A glycine, the residue with no side chain, lay in an exposed strand at the heart of this site on ApaG, a protein from Gammaproteobacteria. An 88-residue helical minibinder was modelled with its first helix across that strand.

Target sequence: MSDYQIKVDIKTEYLPRQSEPRKQQYAFAYHIAIANQGSESAQLISRHWIIIDGNQARQEVKGQGVVGEQPLITPGETFRYSSGVILETEVGTMSGTYHMLSETGTPFDAPIPTFLLAIPNAVH

Starting binder: SNKEERVKLLIELELYAHRLTSPALNRKLKKAIGEEKAEEVKKEMEKVVAEIWAVIDDPNATIEDLKKMLRKAERMADKAERLIEENQ

Folding the sequences together gives this model.
Amino acid sequence: MSDYQIKVDIKTEYLPRQSEPRKQQYAFAYHIAIANQGSESAQLISRHWIIIDGNQARQEVKGQGVVGEQPLITPGETFRYSSGVILETEVGTMSGTYHMLSETGTPFDAPIPTFLLAIPNAVH
Amino acid sequence: SNKEERVKLLIELELYAHRLTSPALNRKLKKAIGEEKAEEVKKEMEKVVAEIWAVIDDPNATIEDLKKMLRKAERMADKAERLIEENQ
């Protein structure tokens, strides 16, 4: 039932000043761009995040909207926001879903592609 | 300026929500003060975390609401760290 084209792009940033590696606290910001590439407006209603660290520990975050907003994203528009996360390991992943509502009242999911969180040089 | 401050506060709050739910912190508390007392502190931290998410998700939260919640999150984190430090 989905004919909606929501593209989610993510950029991440390690936050050394908010991190404490000796306490296994590695902080990251993630910067999200949600682009409506479809023909109908869509409202972001809620979010569901899945966070997996390097020890395969799983955490979930569910909440209404993003950053206190439930933006209506019109065709061709991109909504941008930033948020943060702490991992216990130098690497991990995030993925999830934005639960959306089309302008005609149809609920649909916009998948958030899995993205890597890694401190500099963690791959070496 | 108010938009930039709001973004910084929201990021800091989200970082505290993750810090206060850290499995490593919970393990250190259990080692330092025992399982029963650590569970009590964990429940206290869970209440603070729920308040953090509530304010993050509140469209009407003001900058002062965010700052107040940040101070509360800091105090909870400090309490947990002191318990670990004082009891090894």
């Amino acid at each position: 039932m989905s004919d909606y084209q929501i593209k989610v792009d993510i950029k991440t940033e390690y936050l050394p000043r908010q991190s404490e590696p000796r306490k296994q606290q590695y902080a990251f910001a993630y910067h999200i761009a949600i682009a409506n590439q479809g023909s109908e407006s869509a409202q972001l209603i809620s979010r569901h995040w899945i966070i997996i660290d390097g020890n395969q520990a799983r955490q979930e975050v569910k909440g209404q909207g993003v950053v206190g907003e439930q933006p209506l994203i019109t065709p061709g528009e991109t909504f941008r926001y930033s948020s943060g996360v702490i991992l216990e390991t130098e690497v991990g992943t995030m993925s999830g879903t934005y639960h959306m509502l089309s302008e005609t009242g149809t609920p649909f999911d916009a998948p958030i592609p899995t993205f890597l969180l890694a401190i500099p040089n963690a791959v070496h | 300026s108010n938009k930039e401050e709001r973004v910084k506060l929201l990021i800091e709050l989200e970082l505290y929500a993750h810090r206060l739910t850290s499995p490593a912190l919970n393990r250190k508390l259990k080692k330092a003060i025992g399982e029963e007392k650590a569970e009590e502190v964990k429940k206290e931290m869970e209440k603070v975390v729920a308040e953090i998410w509530a304010v993050i998700d509140d469209p009407n939260a003001t900058i002062e609401d965010l700052k107040k919640m940040l101070r509360k999150a800091e105090r909870m984190a400090d309490k947990a760290e002191r318990l670990i430090e004082e009891n090894q």

Nothing was measured in a lab: the structures were computed, and each effect was judged from the predicted interface. Each variant was built on and compared with the working design, the best one up to that point.

## Isoleucine at 19

The first variant put isoleucine in place of Arg19, a first-helix residue that hydrogen-bonded to the target's Gln25 and Gln18 backbone and lay against Gln25 and Ile86. Predicted binding was about the same, and the swap was not kept. Isoleucine still touched Gln25 and Ile86 without the hydrogen bonds, suggesting that those bonds added little.

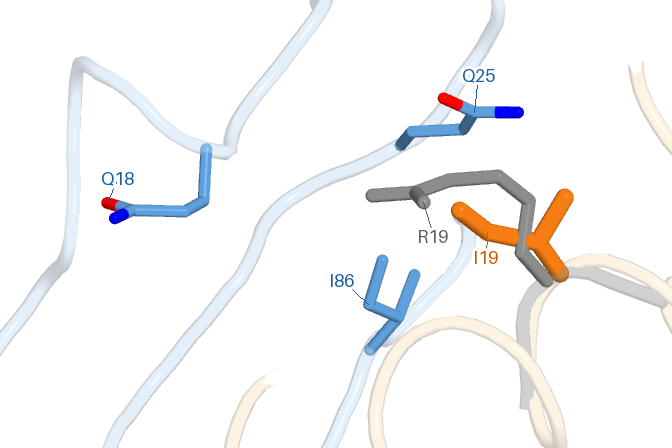
Isoleucine (orange) in place of Arg19 (gray), with target Gln18, Gln25 and Ile86 in blue. Here and below, any dashes link polar atoms that lie close in one sampled model; only those that persist from model to model count as bonds in the text.

## Threonine at 59

Threonine went in place of Pro59, a loop residue that grazed target Gly68. The modelled interaction got weaker. Threonine made fuller contact with Gly68, so the contacts did not explain the loss; proline's rigidity may have steadied the loop.

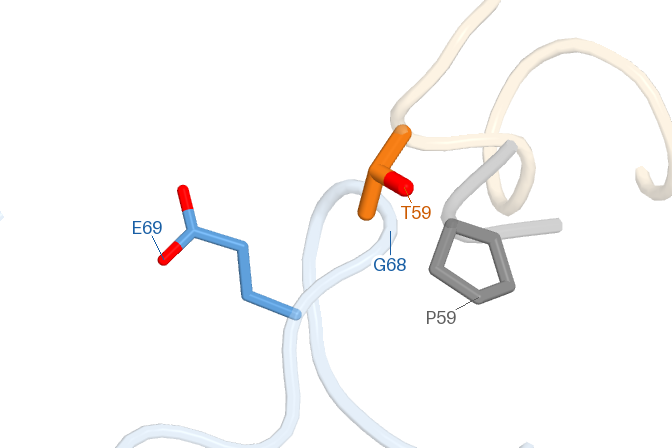
Threonine in place of Pro59, with target Gly68 and Glu69.

## Tyrosines at 15 and 22

This variant had tyrosine in place of both Leu15 and Ser22. The binder's leucine nestled among target Gln18, Ala27, Gly84, Val85 and Ile86, while the serine hydrogen-bonded to target Glu88. Together the swaps were predicted to weaken binding greatly, and no reliable complex emerged. A bulky ring may have overfilled the leucine's space, though either swap could have been responsible.

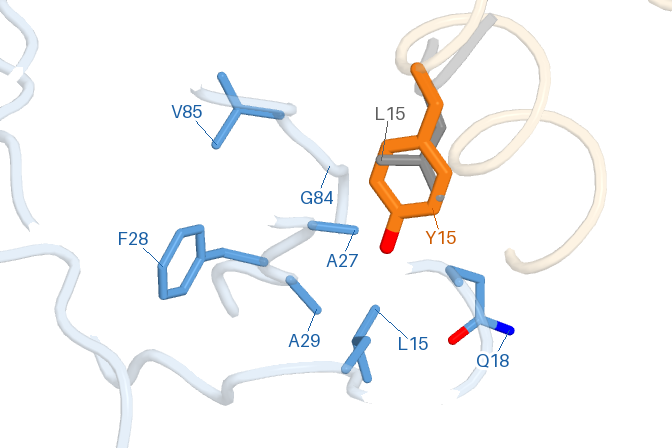
Tyrosine in place of binder Leu15, with target Gln18, Ala27, Gly84 and Val85.

## Leucine at 19, serine at 58

Leucine in place of Arg19, the partner of target Gln18, Gln25 and Ile86, came with serine in place of Asp58, a loop residue that brushed target Gly68. The modelled interaction got stronger, and both swaps entered the working design. Leucine rested against Gln25 alone, and serine stayed at the fringe of Gly68. No new contact explained the gain. Leucine suits a helix better than isoleucine does, but neither swap could be credited separately.

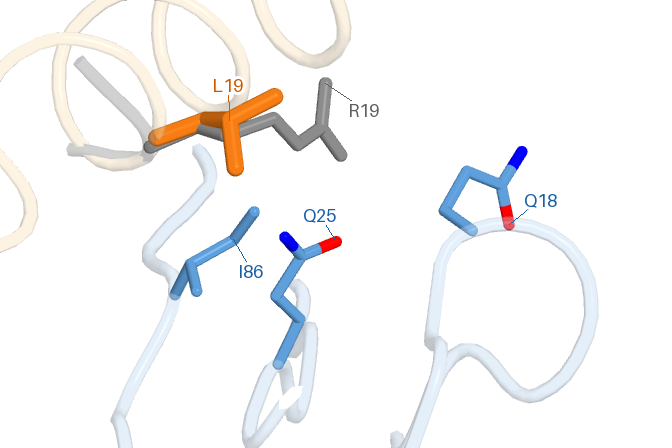
Leucine in place of Arg19, with target Gln18, Gln25 and Ile86.

## Valine at 18, tyrosine at 59

Next came valine in place of His18, which lay over target Val85 and Ile86, and tyrosine in place of Pro59, beside target Gly68. Predicted binding fell sharply, and the binder could not be placed with confidence. Valine may have been too short to cover the strand, and the loop may again have missed its proline, but the two effects were inseparable.

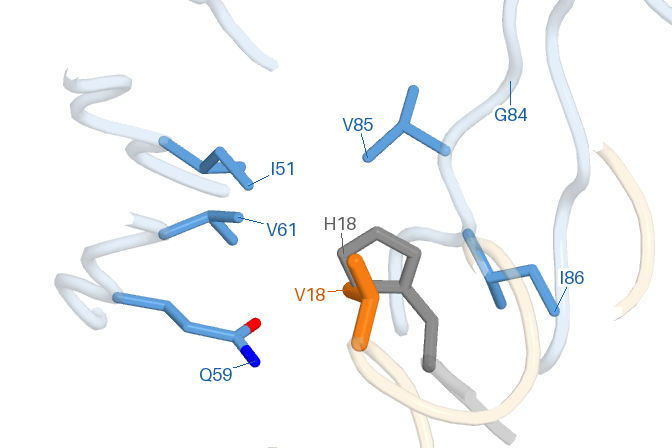
Valine in place of His18, with target Gln59, Val85 and Ile86.

## Methionine at 14

Methionine was tried in place of Glu14, which reached from the first helix to hydrogen-bond with target Tyr30 and Ser83 and sat against Gly84. The modelled interaction became much weaker, leaving no trustworthy structure to inspect. Perhaps a long side chain was hard to accommodate here without hydrogen bonds to compensate.

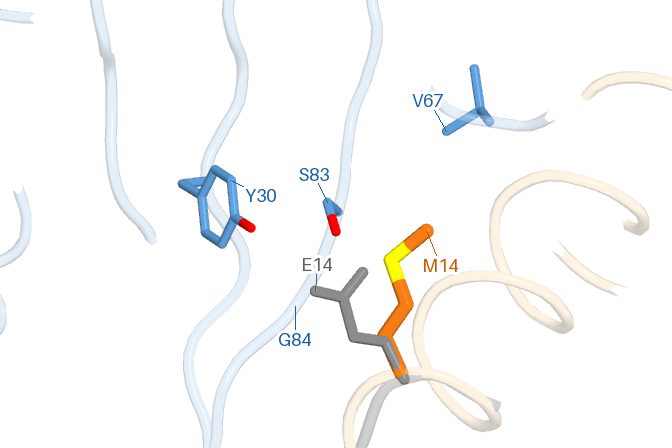
Methionine in place of Glu14, with target Tyr30, Val67, Ser83 and Gly84.

## Glutamine at 15

Glutamine in place of binder Leu15 altered the residue that sat among target Gln18, Ala27 and Gly84 through Ile86. This was predicted to weaken binding. Glutamine hydrogen-bonded to target Gln18 and the Phe28 backbone, and polar contacts appeared elsewhere, but it no longer touched Ala27, and binder His18 lost target Ile86. On this largely nonpolar patch, leucine's fit was probably worth more than added hydrogen bonds.

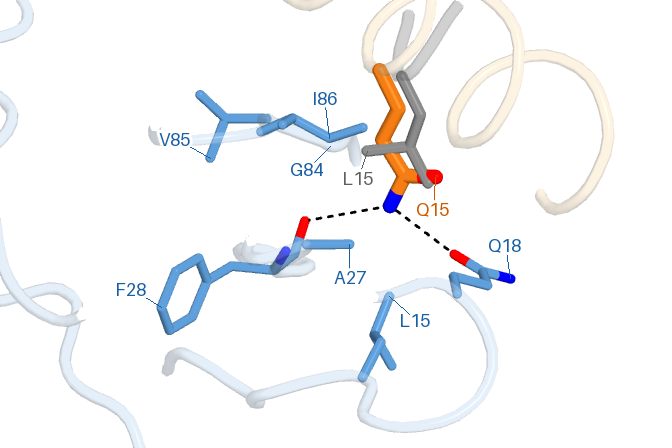
Glutamine in place of binder Leu15, with target Gln18, Ala27, Phe28 and Ile86.

## Alanine at 14

This variant carried alanine in place of Glu14, the residue bonded to target Tyr30 and Ser83 and resting on Gly84. The swap strengthened the modelled interaction and joined the working design. Alanine kept only the Gly84 contact. A glycine leaves the strand's backbone exposed, and a methyl group probably let the helix settle there without the cost of burying a charge. Methionine had also removed the charge, but had kept the bulk.

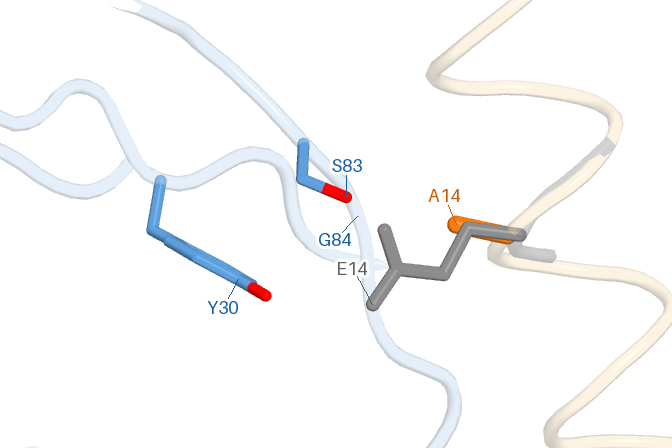
Alanine in place of Glu14, with target Tyr30, Ser83 and Gly84.

## Aspartate at 18

Aspartate went in place of His18, whose ring covered target Val85 and Ile86. A large drop in predicted binding followed. Aspartate touched Val85 and hydrogen-bonded to the Ile86 backbone, but binder Ala24 no longer rested against target Glu88, nor binder Trp53 against target Val61. A short, charged group seemed a poor substitute for a ring on nonpolar surface, and may have shifted the binder.

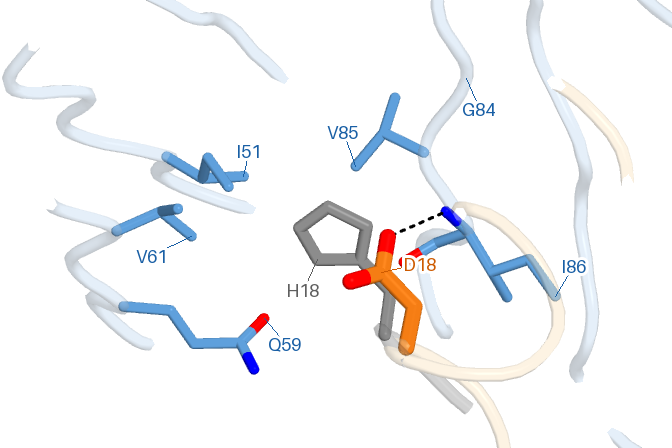
Aspartate in place of His18, with target Val61, Val85 and Ile86.

## Serine at 21, histidine at 57

Serine in place of Thr21, which scarcely reached target Gln59, was paired with histidine in place of Asp57, a third-helix residue salt-bridged to target Arg47. The modelled interaction was far weaker, with no dependable binding arrangement. Losing the negative charge opposite Arg47 was a plausible cause, although neither swap was tested alone.

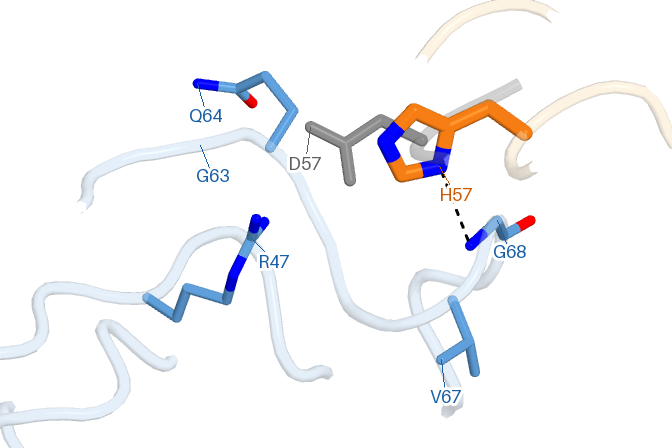
Histidine in place of Asp57, with target Arg47, Gln64 and Gly68.

## Arginine at 18

With arginine in place of His18, the ring over target Val85 and Ile86 gave way to a long, positive side chain. Binding was predicted to weaken greatly. Arginine hydrogen-bonded to target Gln59 and retained Val85, but left Ile86. Since both charges had fared badly, histidine's compact, flat shape was probably what suited the position.

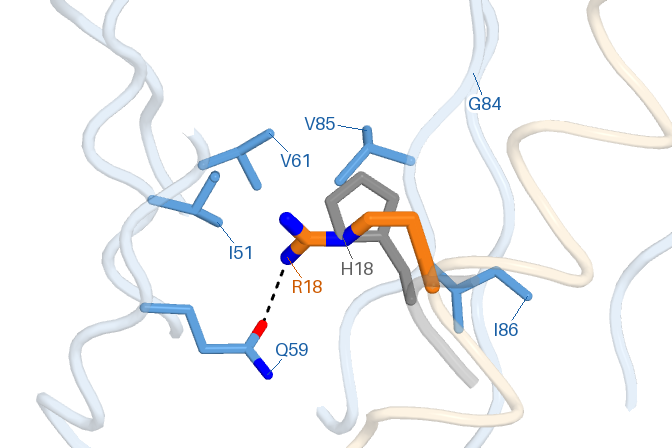
Arginine in place of His18, with target Gln59, Val85 and Ile86.

## Tyrosine at 15, lysine at 27

Tyrosine in place of binder Leu15, on the patch around target Ala27 and Val85, now came with lysine in place of Arg27, which lightly touched target Glu88. The pair made the modelled interaction much weaker and left the binder's placement uncertain. Tyrosine at 15 had now accompanied two large losses, which pointed to crowding by its ring without isolating it.

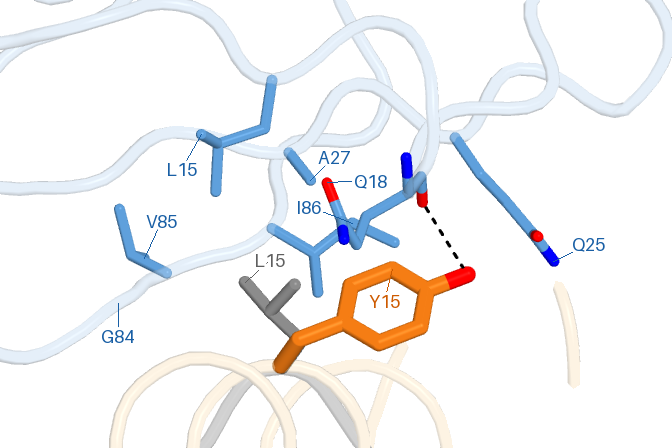
Tyrosine in place of binder Leu15, with target Gln18, Gln25, Ala27 and Ile86.

## Aspartate at 53

In the third helix, aspartate was put in place of Trp53, which leaned on target Val61. Predicted binding weakened. Aspartate found no lasting partner, and although binder Ile11 and His18 gained contacts, His18 lost target Ile86, Ser22 its bond to target Glu88, and Asp57 its salt bridge. The large ring likely both covered Val61 and helped position the binder.

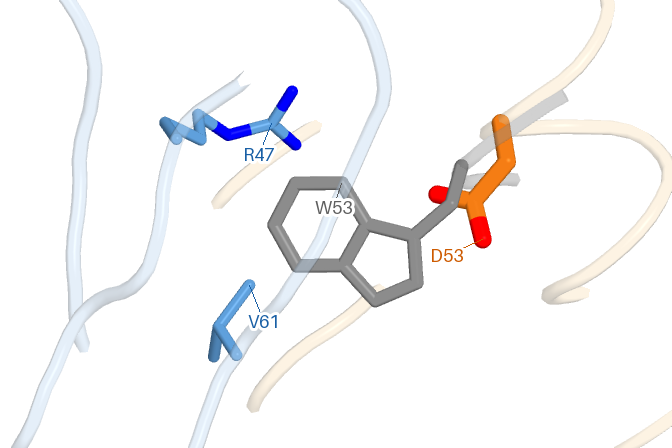
Aspartate in place of Trp53, with target Arg47 and Val61.

## Arginine at 23

At the start of the second helix, arginine went in place of Pro23, which only skimmed target Glu88 in the working design. The swap was predicted to strengthen binding and was carried forward. Arginine lay against target Ala57 and hydrogen-bonded through its backbone to Glu88, while binder Ser22 lost its own bond to that residue. Proline lacks a backbone NH, so the gain may have come from supplying one as much as from arginine's side chain.

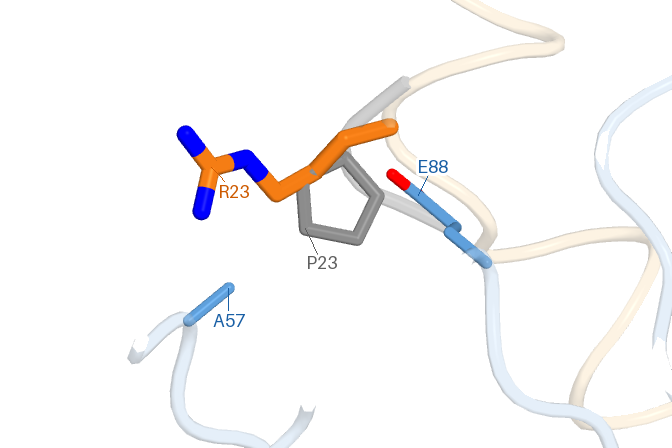
Arginine in place of Pro23, with target Ala57 and Glu88.

## Arginine at 14

Arginine was then tried in place of Ala14, which sat against target Gly84. The modelled interaction got far weaker, and no convincing complex formed. As with methionine, a long side chain probably lacked room between helix and strand.

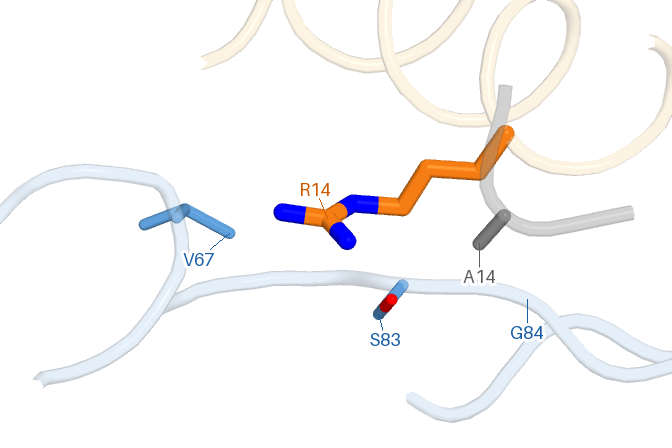
Arginine in place of Ala14, with target Val67, Ser83 and Gly84.

## Aspartate at 12

Aspartate in place of Glu12 shortened a side chain that hardly met target Gln18. Predicted binding was essentially unchanged, and glutamate stayed. Aspartate made the same marginal contact, consistent with a position at the rim of the interface.

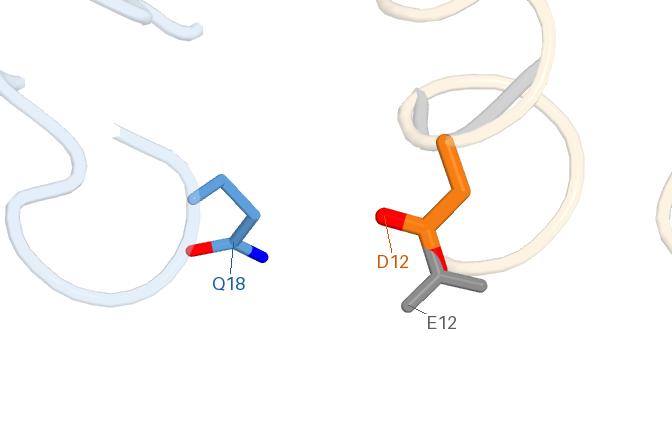
Aspartate in place of Glu12, with target Gln18.

## The resulting design

The best design overall had alanine in place of Glu14, leucine in place of Arg19, arginine in place of Pro23 and serine in place of Asp58. Its interface was confidently predicted, and its modelled interaction was far stronger than the starting binder's.

Final binder: SNKEERVKLLIELALYAHLLTSRALNRKLKKAIGEEKAEEVKKEMEKVVAEIWAVIDSPNATIEDLKKMLRKAERMADKAERLIEENQ

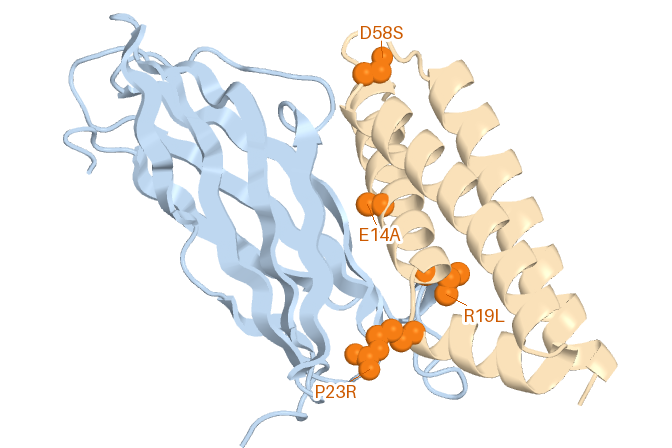
The final complex, with the target pale blue, the binder pale orange and side chains that differ from the start as orange spheres.

## What ApaG asked of a binder

The predictions favored a first helix fitted closely to the target strand from Gly84 to Ile86, with a small alanine at binder position 14, a nonpolar leucine at 15 and a histidine ring at 18. Around that core, they favored tryptophan at 53 against target Val61, arginine at 23 with its backbone NH offered to target Glu88, and proline in the loop at 59. Support for an acid at 57, opposite target Arg47, and for leucine at 19 with serine at 58 came only from paired swaps.

The predictions argued against methionine or arginine at 14, glutamine and probably tyrosine at 15, aspartate or arginine at 18, and aspartate at 53. In the core, they favored preserving close nonpolar fit over trading it for extra hydrogen bonds.